The target's N-terminal methionine sat at one side of this site, near a run of isoleucines and glycines bordered by charged side chains. The target was tRNA(adenine(34)) deaminase from Caldicellulosiruptor, and the binder was a 90-residue helical minibinder. Nothing was measured experimentally; all structures and binding effects were computed.

Target sequence: MYIYNVMKKLIDYVSSMEDIPIAAAVLKDGEIISIQKNDSKNAIFHAEILAILDATSKLSTKDLRGCEMVVTKEPCPMCMSAIVLSKVDRLYFGARDFKMGAAESCFKLSQDPNLNHKVEVIGGICEDECKALLKSFFEKRRI

Starting binder: MSSEEYIDEIVELLEGLIPDPKKLGLVLARTVSQPYARSKPVRNALNAVLGGESEEEIAESIQELKEALRKHPEFAEAFAKLVRREAARA

In silico complex, binder last:
Amino acid sequence: MYIYNVMKKLIDYVSSMEDIPIAAAVLKDGEIISIQKNDSKNAIFHAEILAILDATSKLSTKDLRGCEMVVTKEPCPMCMSAIVLSKVDRLYFGARDFKMGAAESCFKLSQDPNLNHKVEVIGGICEDECKALLKSFFEKRRI
Amino acid sequence: MSSEEYIDEIVELLEGLIPDPKKLGLVLARTVSQPYARSKPVRNALNAVLGGESEEEIAESIQELKEALRKHPEFAEAFAKLVRREAARA
Repeated sequence: MYIYNVMKKLIDYVSSMEDIPIAAAVLKDGEIISIQKNDSKNAIFHAEILAILDATSKLSTKDLRGCEMVVTKEPCPMCMSAIVLSKVDRLYFGARDFKMGAAESCFKLSQDPNLNHKVEVIGGICEDECKALLKSFFEKRRI
Repeated sequence: MSSEEYIDEIVELLEGLIPDPKKLGLVLARTVSQPYARSKPVRNALNAVLGGESEEEIAESIQELKEALRKHPEFAEAFAKLVRREAARA
């Protein structure tokens, strides 16, 4: 099914990466509009931010209603806030972040009543593969 | 209901959704996201059904999920109730 295939594509996209292996996609009607990865040139160039910027440019809109996002790791508070502000309907993620995860693990910005949009969140898609990707990357850096 | 009866219900409901892959995918994704899907064999079997590219592959993966649930019957009732609820959604 398309969400699994998109997540697998994201994992492959960053599996040979020499930088933090996190990727994000924006989908419209099940079709990929943008695929982006973390860019260490800037502290805020997270995959999710870059994917939203690219998708809004390609669709010539600031509003991503009717779109879905797929991300290999649970968004941090910065990225989850951007996802809510972009009006994305649904977020799928792989690996949970028990330190800073803002979709549902440490914060729940997706359903915050003080925000004027709610994002349905579905975590755990290819979770073990997404976790293994991050673990492998960080283990190499410790040595 | 017994764990085997719940497992049979899960399989029947999911097989009924094979002609509707968008709905089947959403039902499965919501199941995989639940805390009680913490069993790696069950979670991996659910992700295998999500990865099916044809009706035949999906049907085969559902049979593998059935076998994984038989090895972990403690989740069967909760999964059946969730699948039943999500399959009934518009």

On binder helix 2, Leu24 and Leu28 rested against target Met1, Arg30 formed a salt bridge with target Glu120, and Ser33 lay against target Ile122 and Gly123. On helix 3, Arg43 paired with target Asp128, Asn47 hydrogen-bonded to the backbone of target Cys126, and Leu50 met target Met1 and Tyr4. Each candidate was built from, and compared with, the best design so far, the incumbent.

Predicted binding after G25I, L26D and V32E deteriorated. On helix 2, Gly25 had grazed target Met1, Leu26 had leaned on target Arg90, and Val32 had covered target Gly124. No reliable complex emerged. Replacing nonpolar contacts with carboxylates may have carried a desolvation cost, but no swap was isolated.

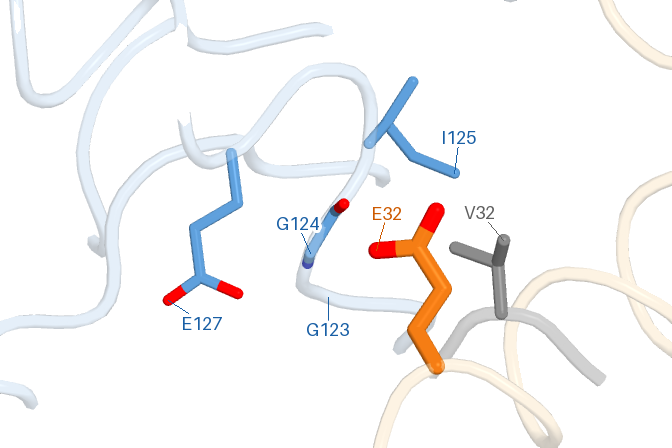
Binder swap V32E, with the old side chain in gray, the new one in orange, and target Gly123, Gly124, Ile125 and Glu127 in blue. Dashes in these pictures mark polar contacts in a single prediction; the text counts only contacts that most of the models share.

Introducing L26I and L50F brought a decline in predicted binding. Leu26 had contacted target Arg90, while Leu50 had nestled against target Met1 and Tyr4, bonding backbone to backbone with the former. The candidate could not be placed with confidence, so poor fit of the ring or the β-branched isoleucine remained conjecture.

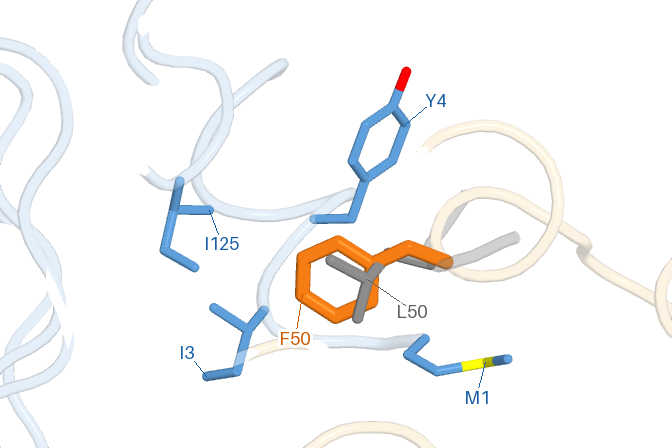
Binder swap L50F beside target Met1, Ile3, Tyr4 and Ile125.

For the V32I and Y36F variant, binding was expected to be far stronger than the incumbent's. Ile32 kept valine's contact with target Gly124 and also reached Ile125, plausibly burying more nonpolar surface. Binder Ser33 gained a hydrogen bond to the backbone of target Gly123, although binder Arg38 and Arg43 came near like charges. Loop position 36 had no lasting target contact before or after, but an indirect contribution could not be excluded. Both swaps were carried forward.

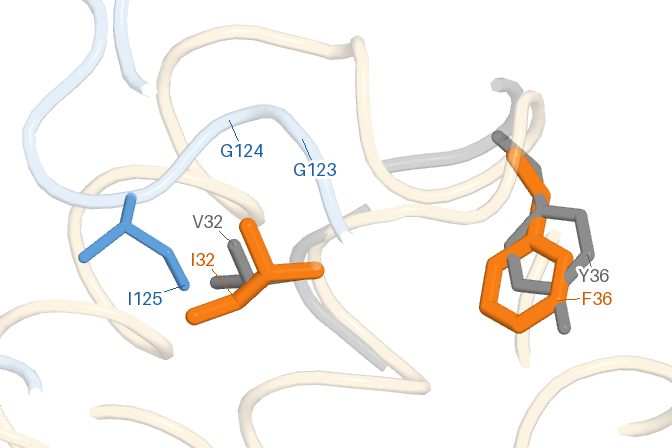
Binder swaps V32I and Y36F, shown with target Gly123, Gly124 and Ile125.

When N44R and L50M were applied, modelled binding weakened sharply. On helix 3, Arg44 turned a glancing contact with target Asp128 into a salt bridge. Met50 kept the backbone bond and the contact with target Tyr4, but lost leucine's packing against target Met1 and Ile125. Although binder Ile58 reached target Met1, binder Ile32, Ser33 and Asn47 all lost contacts along target Gly123 and Gly124, which may have outweighed the gains.

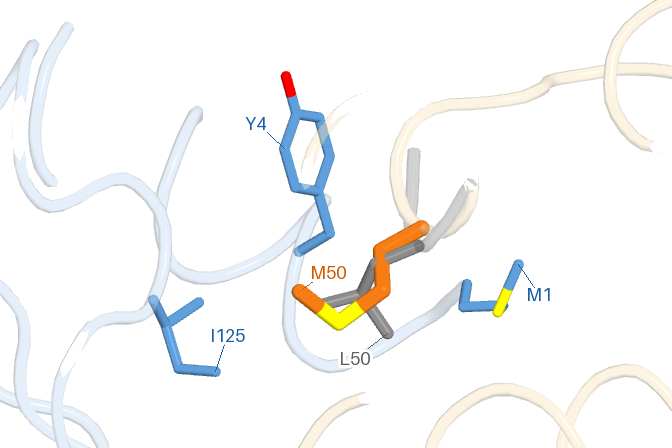
Binder swap L50M beside target Met1, Tyr4 and Ile125.

Judged against the incumbent, I32V and S33N conferred greatly diminished predicted binding. Ile32 had covered target Gly124 and Ile125, while Ser33 had touched target Ile122 and hydrogen-bonded with Arg96 and Gly123. Without a trustworthy model of the new complex, the effects of these neighboring swaps could not be separated.

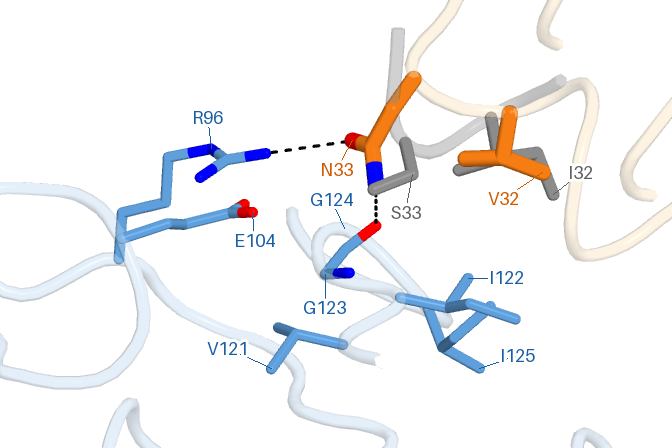
Binder swaps S33N and I32V with target Arg96, Glu104 and Val121 through Ile125.

Computed binding after S33N and K40R deteriorated severely. Lys40, on helix 3, had only brushed target Asp128, whereas Ser33 had sat close against the target backbone. No dependable pose was found. A longer amide might have fitted poorly in serine's place, though the arginine could also have contributed.

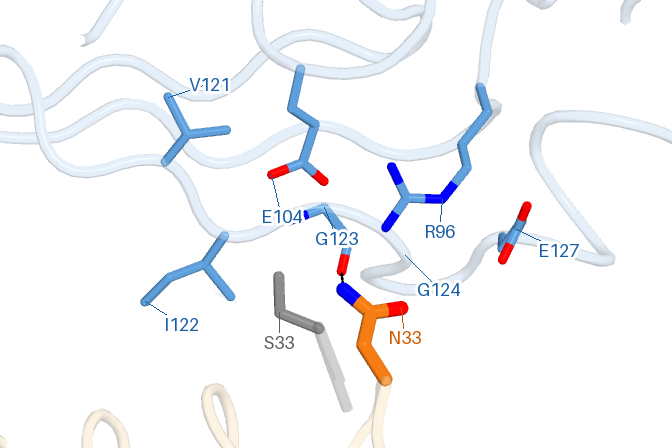
Binder swap S33N near target Arg96, Glu104, Val121 through Gly124, and Glu127.

Introducing I32V and N44R gave an improvement in predicted binding. Arg44 formed a salt bridge with target Asp128, which asparagine had scarcely reached. Val32 only skimmed target Gly123 through Ile125, and binder Leu50 lost its packing against target Met1 and Ile125, so the charge pair seemed the likelier source of the gain. This candidate became the incumbent, differing from the start by Y36F and N44R.

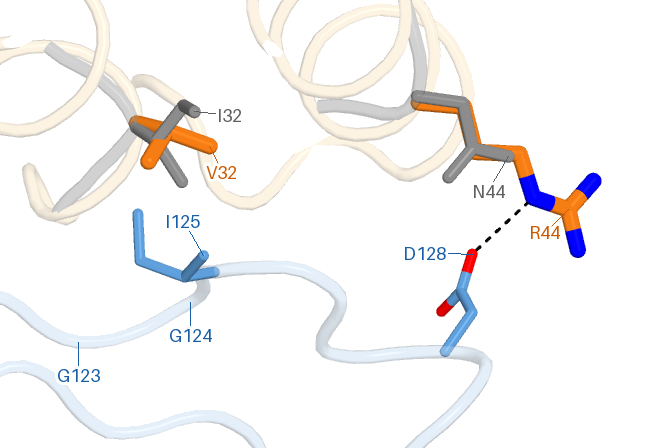
Binder swaps I32V and N44R with target Gly123, Gly124, Ile125 and Asp128.

For the S33N and G52A variant, expected binding was far weaker than the incumbent's. Ser33 had been hydrogen-bonded to target Arg96 and Gly123, and loop residue Gly52 had lightly touched target Met1. The new arrangement was too uncertain to interpret. Disturbing the serine's bonds or restricting a flexible loop could each have mattered.

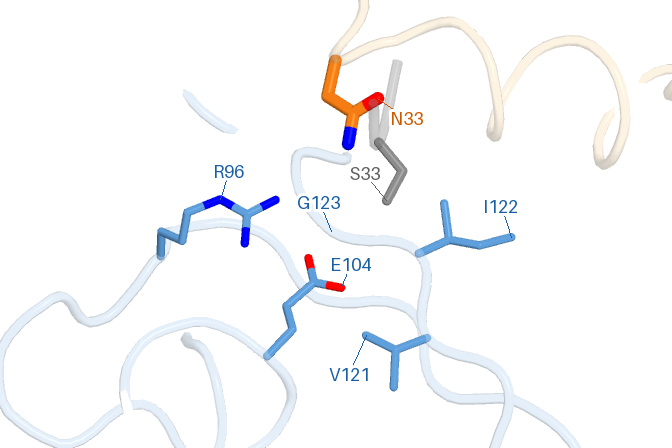
Binder swap S33N beside target Arg96, Glu104, Val121, Ile122 and Gly123.

When S33N, K40R and L50M were applied, the predicted hold on the target weakened greatly. Ser33 had lain against target Ile122, Lys40 at the fringe of target Asp128, and Leu50 against target Tyr4. With separate parts of the interface altered and no credible pose, the loss could not be localized.

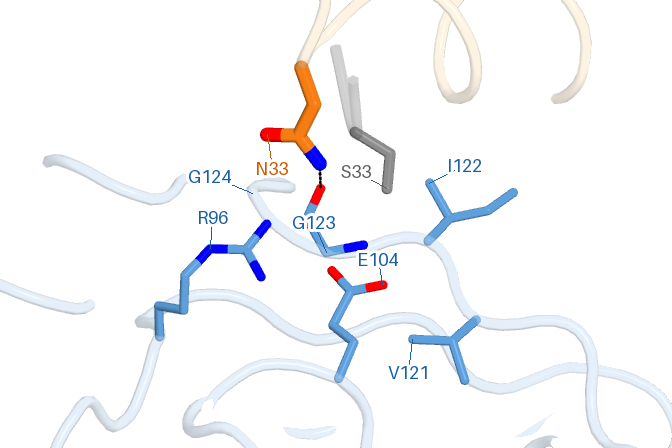
Binder swap S33N with target Arg96, Glu104 and Val121 through Gly124.

Against the incumbent, S33N, K40R and K71R conferred much poorer computed binding. Lys71, on helix 4, had made no stable target contact, and both lysine swaps preserved charge. Suspicion therefore fell on replacing Ser33 beside target Gly123, although no reliable structure was available to confirm it.

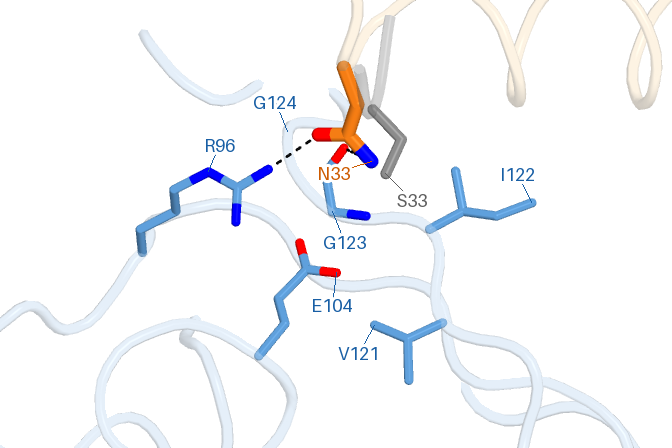
Binder swap S33N, drawn with target Arg96, Glu104, Val121, Ile122, Gly123 and Gly124.

Predicted binding after L50M and A68V improved. Met50 preserved leucine's backbone bond to target Met1 and its contact with Tyr4, and added packing against target Met1 and Ile125. Binder Val32 settled onto target Gly124, while position 68, on helix 4, stayed without a steady contact. Flexible methionine plausibly suited this nonpolar cluster. It had fared badly alongside Arg44 when the binder carried Ile32 and Ala68, however, so its surroundings appeared to matter. Both swaps were kept.

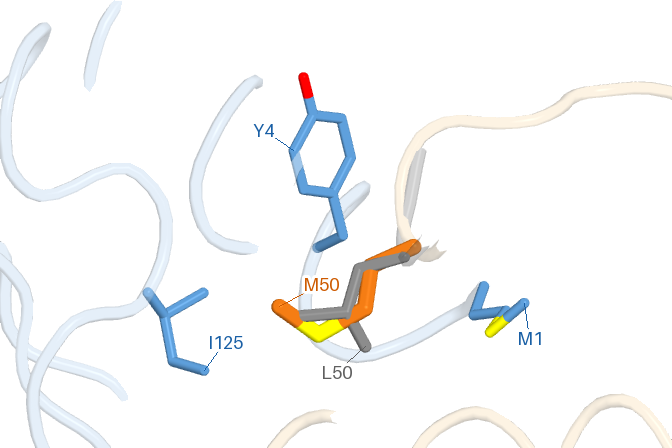
Binder swap L50M among target Met1, Tyr4 and Ile125.

Introducing V32Y and R38Q produced a steep decline in modelled binding. Tyr32 reached target Ile125 as well as Gly124, and binder Ala29 met target Ile122, but binder Ser33 lost its hold on target Arg96, Ile122 and Gly123. The bulky ring may have displaced its neighbor. In the loop, Gln38 removed a like-charge pairing with target Arg96, yet also gave up arginine's packing there.

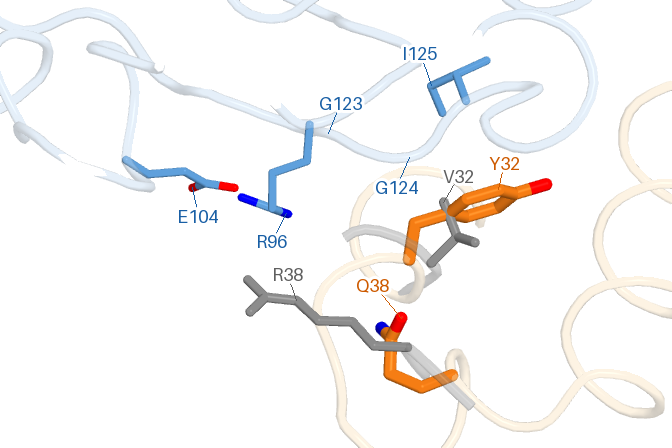
Binder swaps V32Y and R38Q with target Arg96, Glu104 and Gly123 through Ile125.

For the N47Y and G51L variant, binding was predicted to be much weaker than the incumbent's. On helix 3, Asn47 had hydrogen-bonded to the backbone of target Gly124 and Cys126, and Gly51 had just reached target Tyr4. The candidate found no convincing placement. Losing the amide and adding bulk so near the target were both plausible causes.

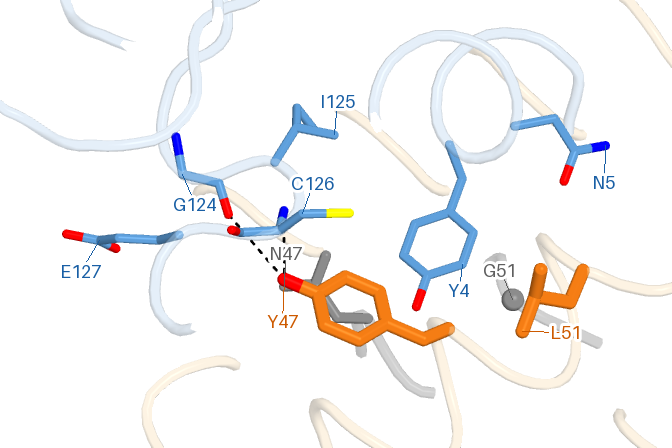
Binder swaps N47Y and G51L near target Tyr4, Asn5 and Gly124 through Glu127.

When L24F and L28I were applied, computed binding weakened drastically. Both leucines had pressed against target Met1, and neither replacement kept a steady contact. Binder Met50 also lost its backbone bond to target Met1, Asn47 its bond to target Gly124, and Arg43 its salt bridge with target Glu127. Side-chain shape, beyond hydrophobicity alone, seemed to matter around the target's N-terminus.

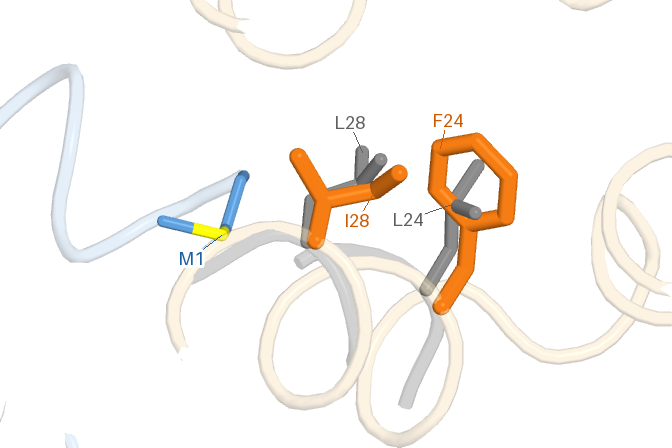
Binder swaps L24F and L28I beside target Met1.

Judged against the incumbent, E12R, S54N and A78E conferred improved predicted binding. These positions lay on helix 1, a loop and helix 5, respectively, and none engaged the target consistently before or after. The contacts did not explain the gain. All three swaps were carried forward.

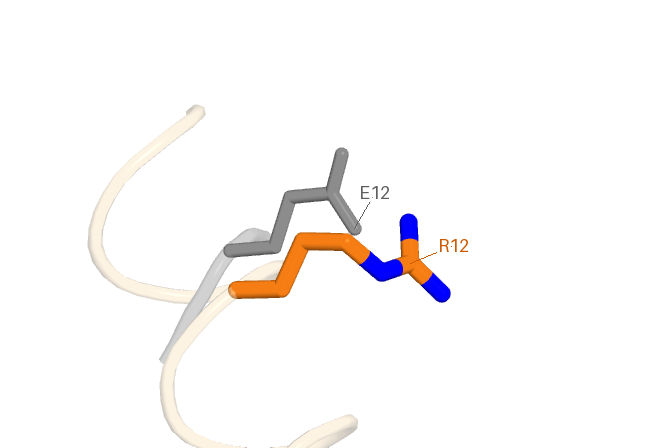
Binder swap E12R, with no target residue close enough to be drawn.

Modelled binding after S33N and K40R, now on this incumbent, deteriorated severely. Asn33 stayed against target Ile122 and hydrogen-bonded to target Arg96 and the backbone of Val121 and Gly123, whereas serine had engaged Arg96 through its own backbone. Arg40 only grazed target Asp128, against which lysine had packed. The added bond to Val121 evidently did not compensate for whatever was lost.

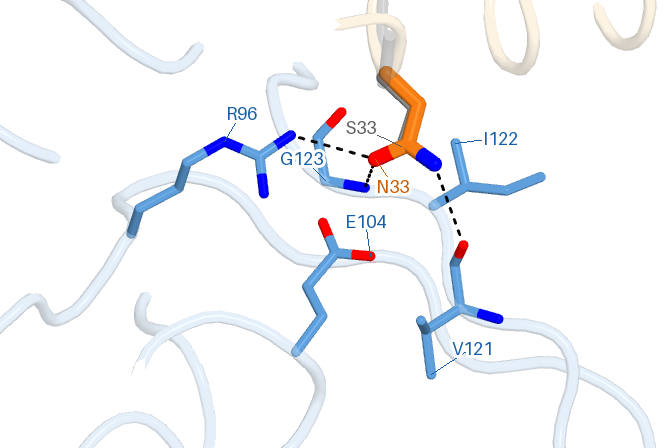
Binder swap S33N alongside target Arg96, Glu104 and Val121 through Gly123.

Introducing I18K and S33N led to a large decline in predicted binding. Asn33 again touched target Ile122 and bonded to target Arg96, Val121 and Gly123. Binder Val32 lost its packing against target Gly124, while binder Lys22 met target Tyr2. Position 18, on helix 1, had no persistent target contact in either form, though a charge in place of isoleucine might have unsettled the binder's fold.

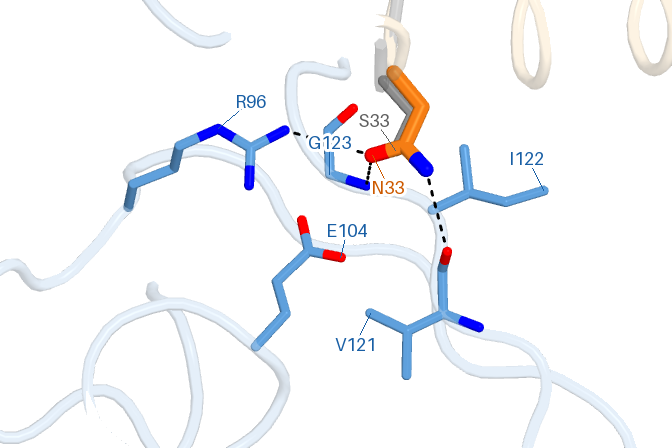
Binder swap S33N, shown with target Arg96, Glu104, Val121, Ile122 and Gly123.

The best design overall carried E12R, Y36F, N44R, L50M, S54N, A68V and A78E, and was predicted to bind far better than the start, with a confidently modelled interface.

Final binder: MSSEEYIDEIVRLLEGLIPDPKKLGLVLARTVSQPFARSKPVRRALNAVMGGENEEEIAESIQELKEVLRKHPEFAEEFAKLVRREAARA

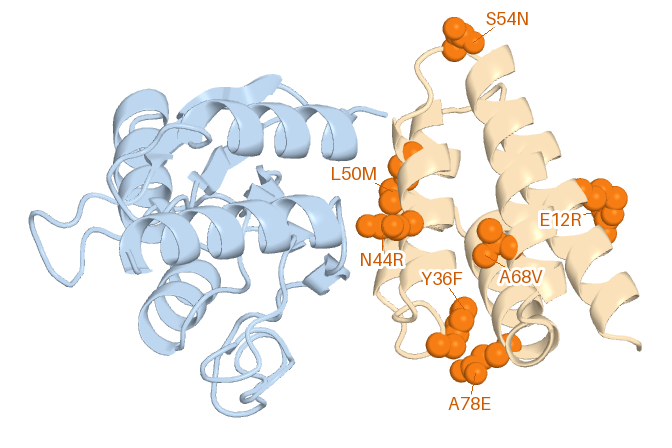
The whole final complex, with the target in pale blue, the binder in pale orange, and side chains that differ from the start as orange spheres.

The predictions favored a nonpolar cradle around target Met1, built from binder Leu24, Leu28, Met50 and Ile58, with position 50 also supplying a backbone hydrogen bond and reaching target Tyr4 and Ile125. Leucine or methionine served at 50, depending on the rest of the binder. Along target Ile122 through Cys126, where glycines left the backbone accessible, they favored compact binder residues: valine or isoleucine at 32, serine at 33 and asparagine at 47. At the edges, the favored design set binder Arg30 against target Glu120, Arg43 against target Glu127 and Asp128, and Arg44 against target Asp128, while Leu26 and Arg38 leaned on target Arg90 and Arg96, respectively.

The swap most consistently disfavored was S33N: it was never tried alone, but every candidate carrying it was predicted to bind far worse. On thinner evidence, also from combined swaps, the predictions argued against aromatic rings at binder positions 24, 32, 47 and 50, carboxylates at 26 and 32, and larger residues in place of the binder glycines near the target's N-terminus.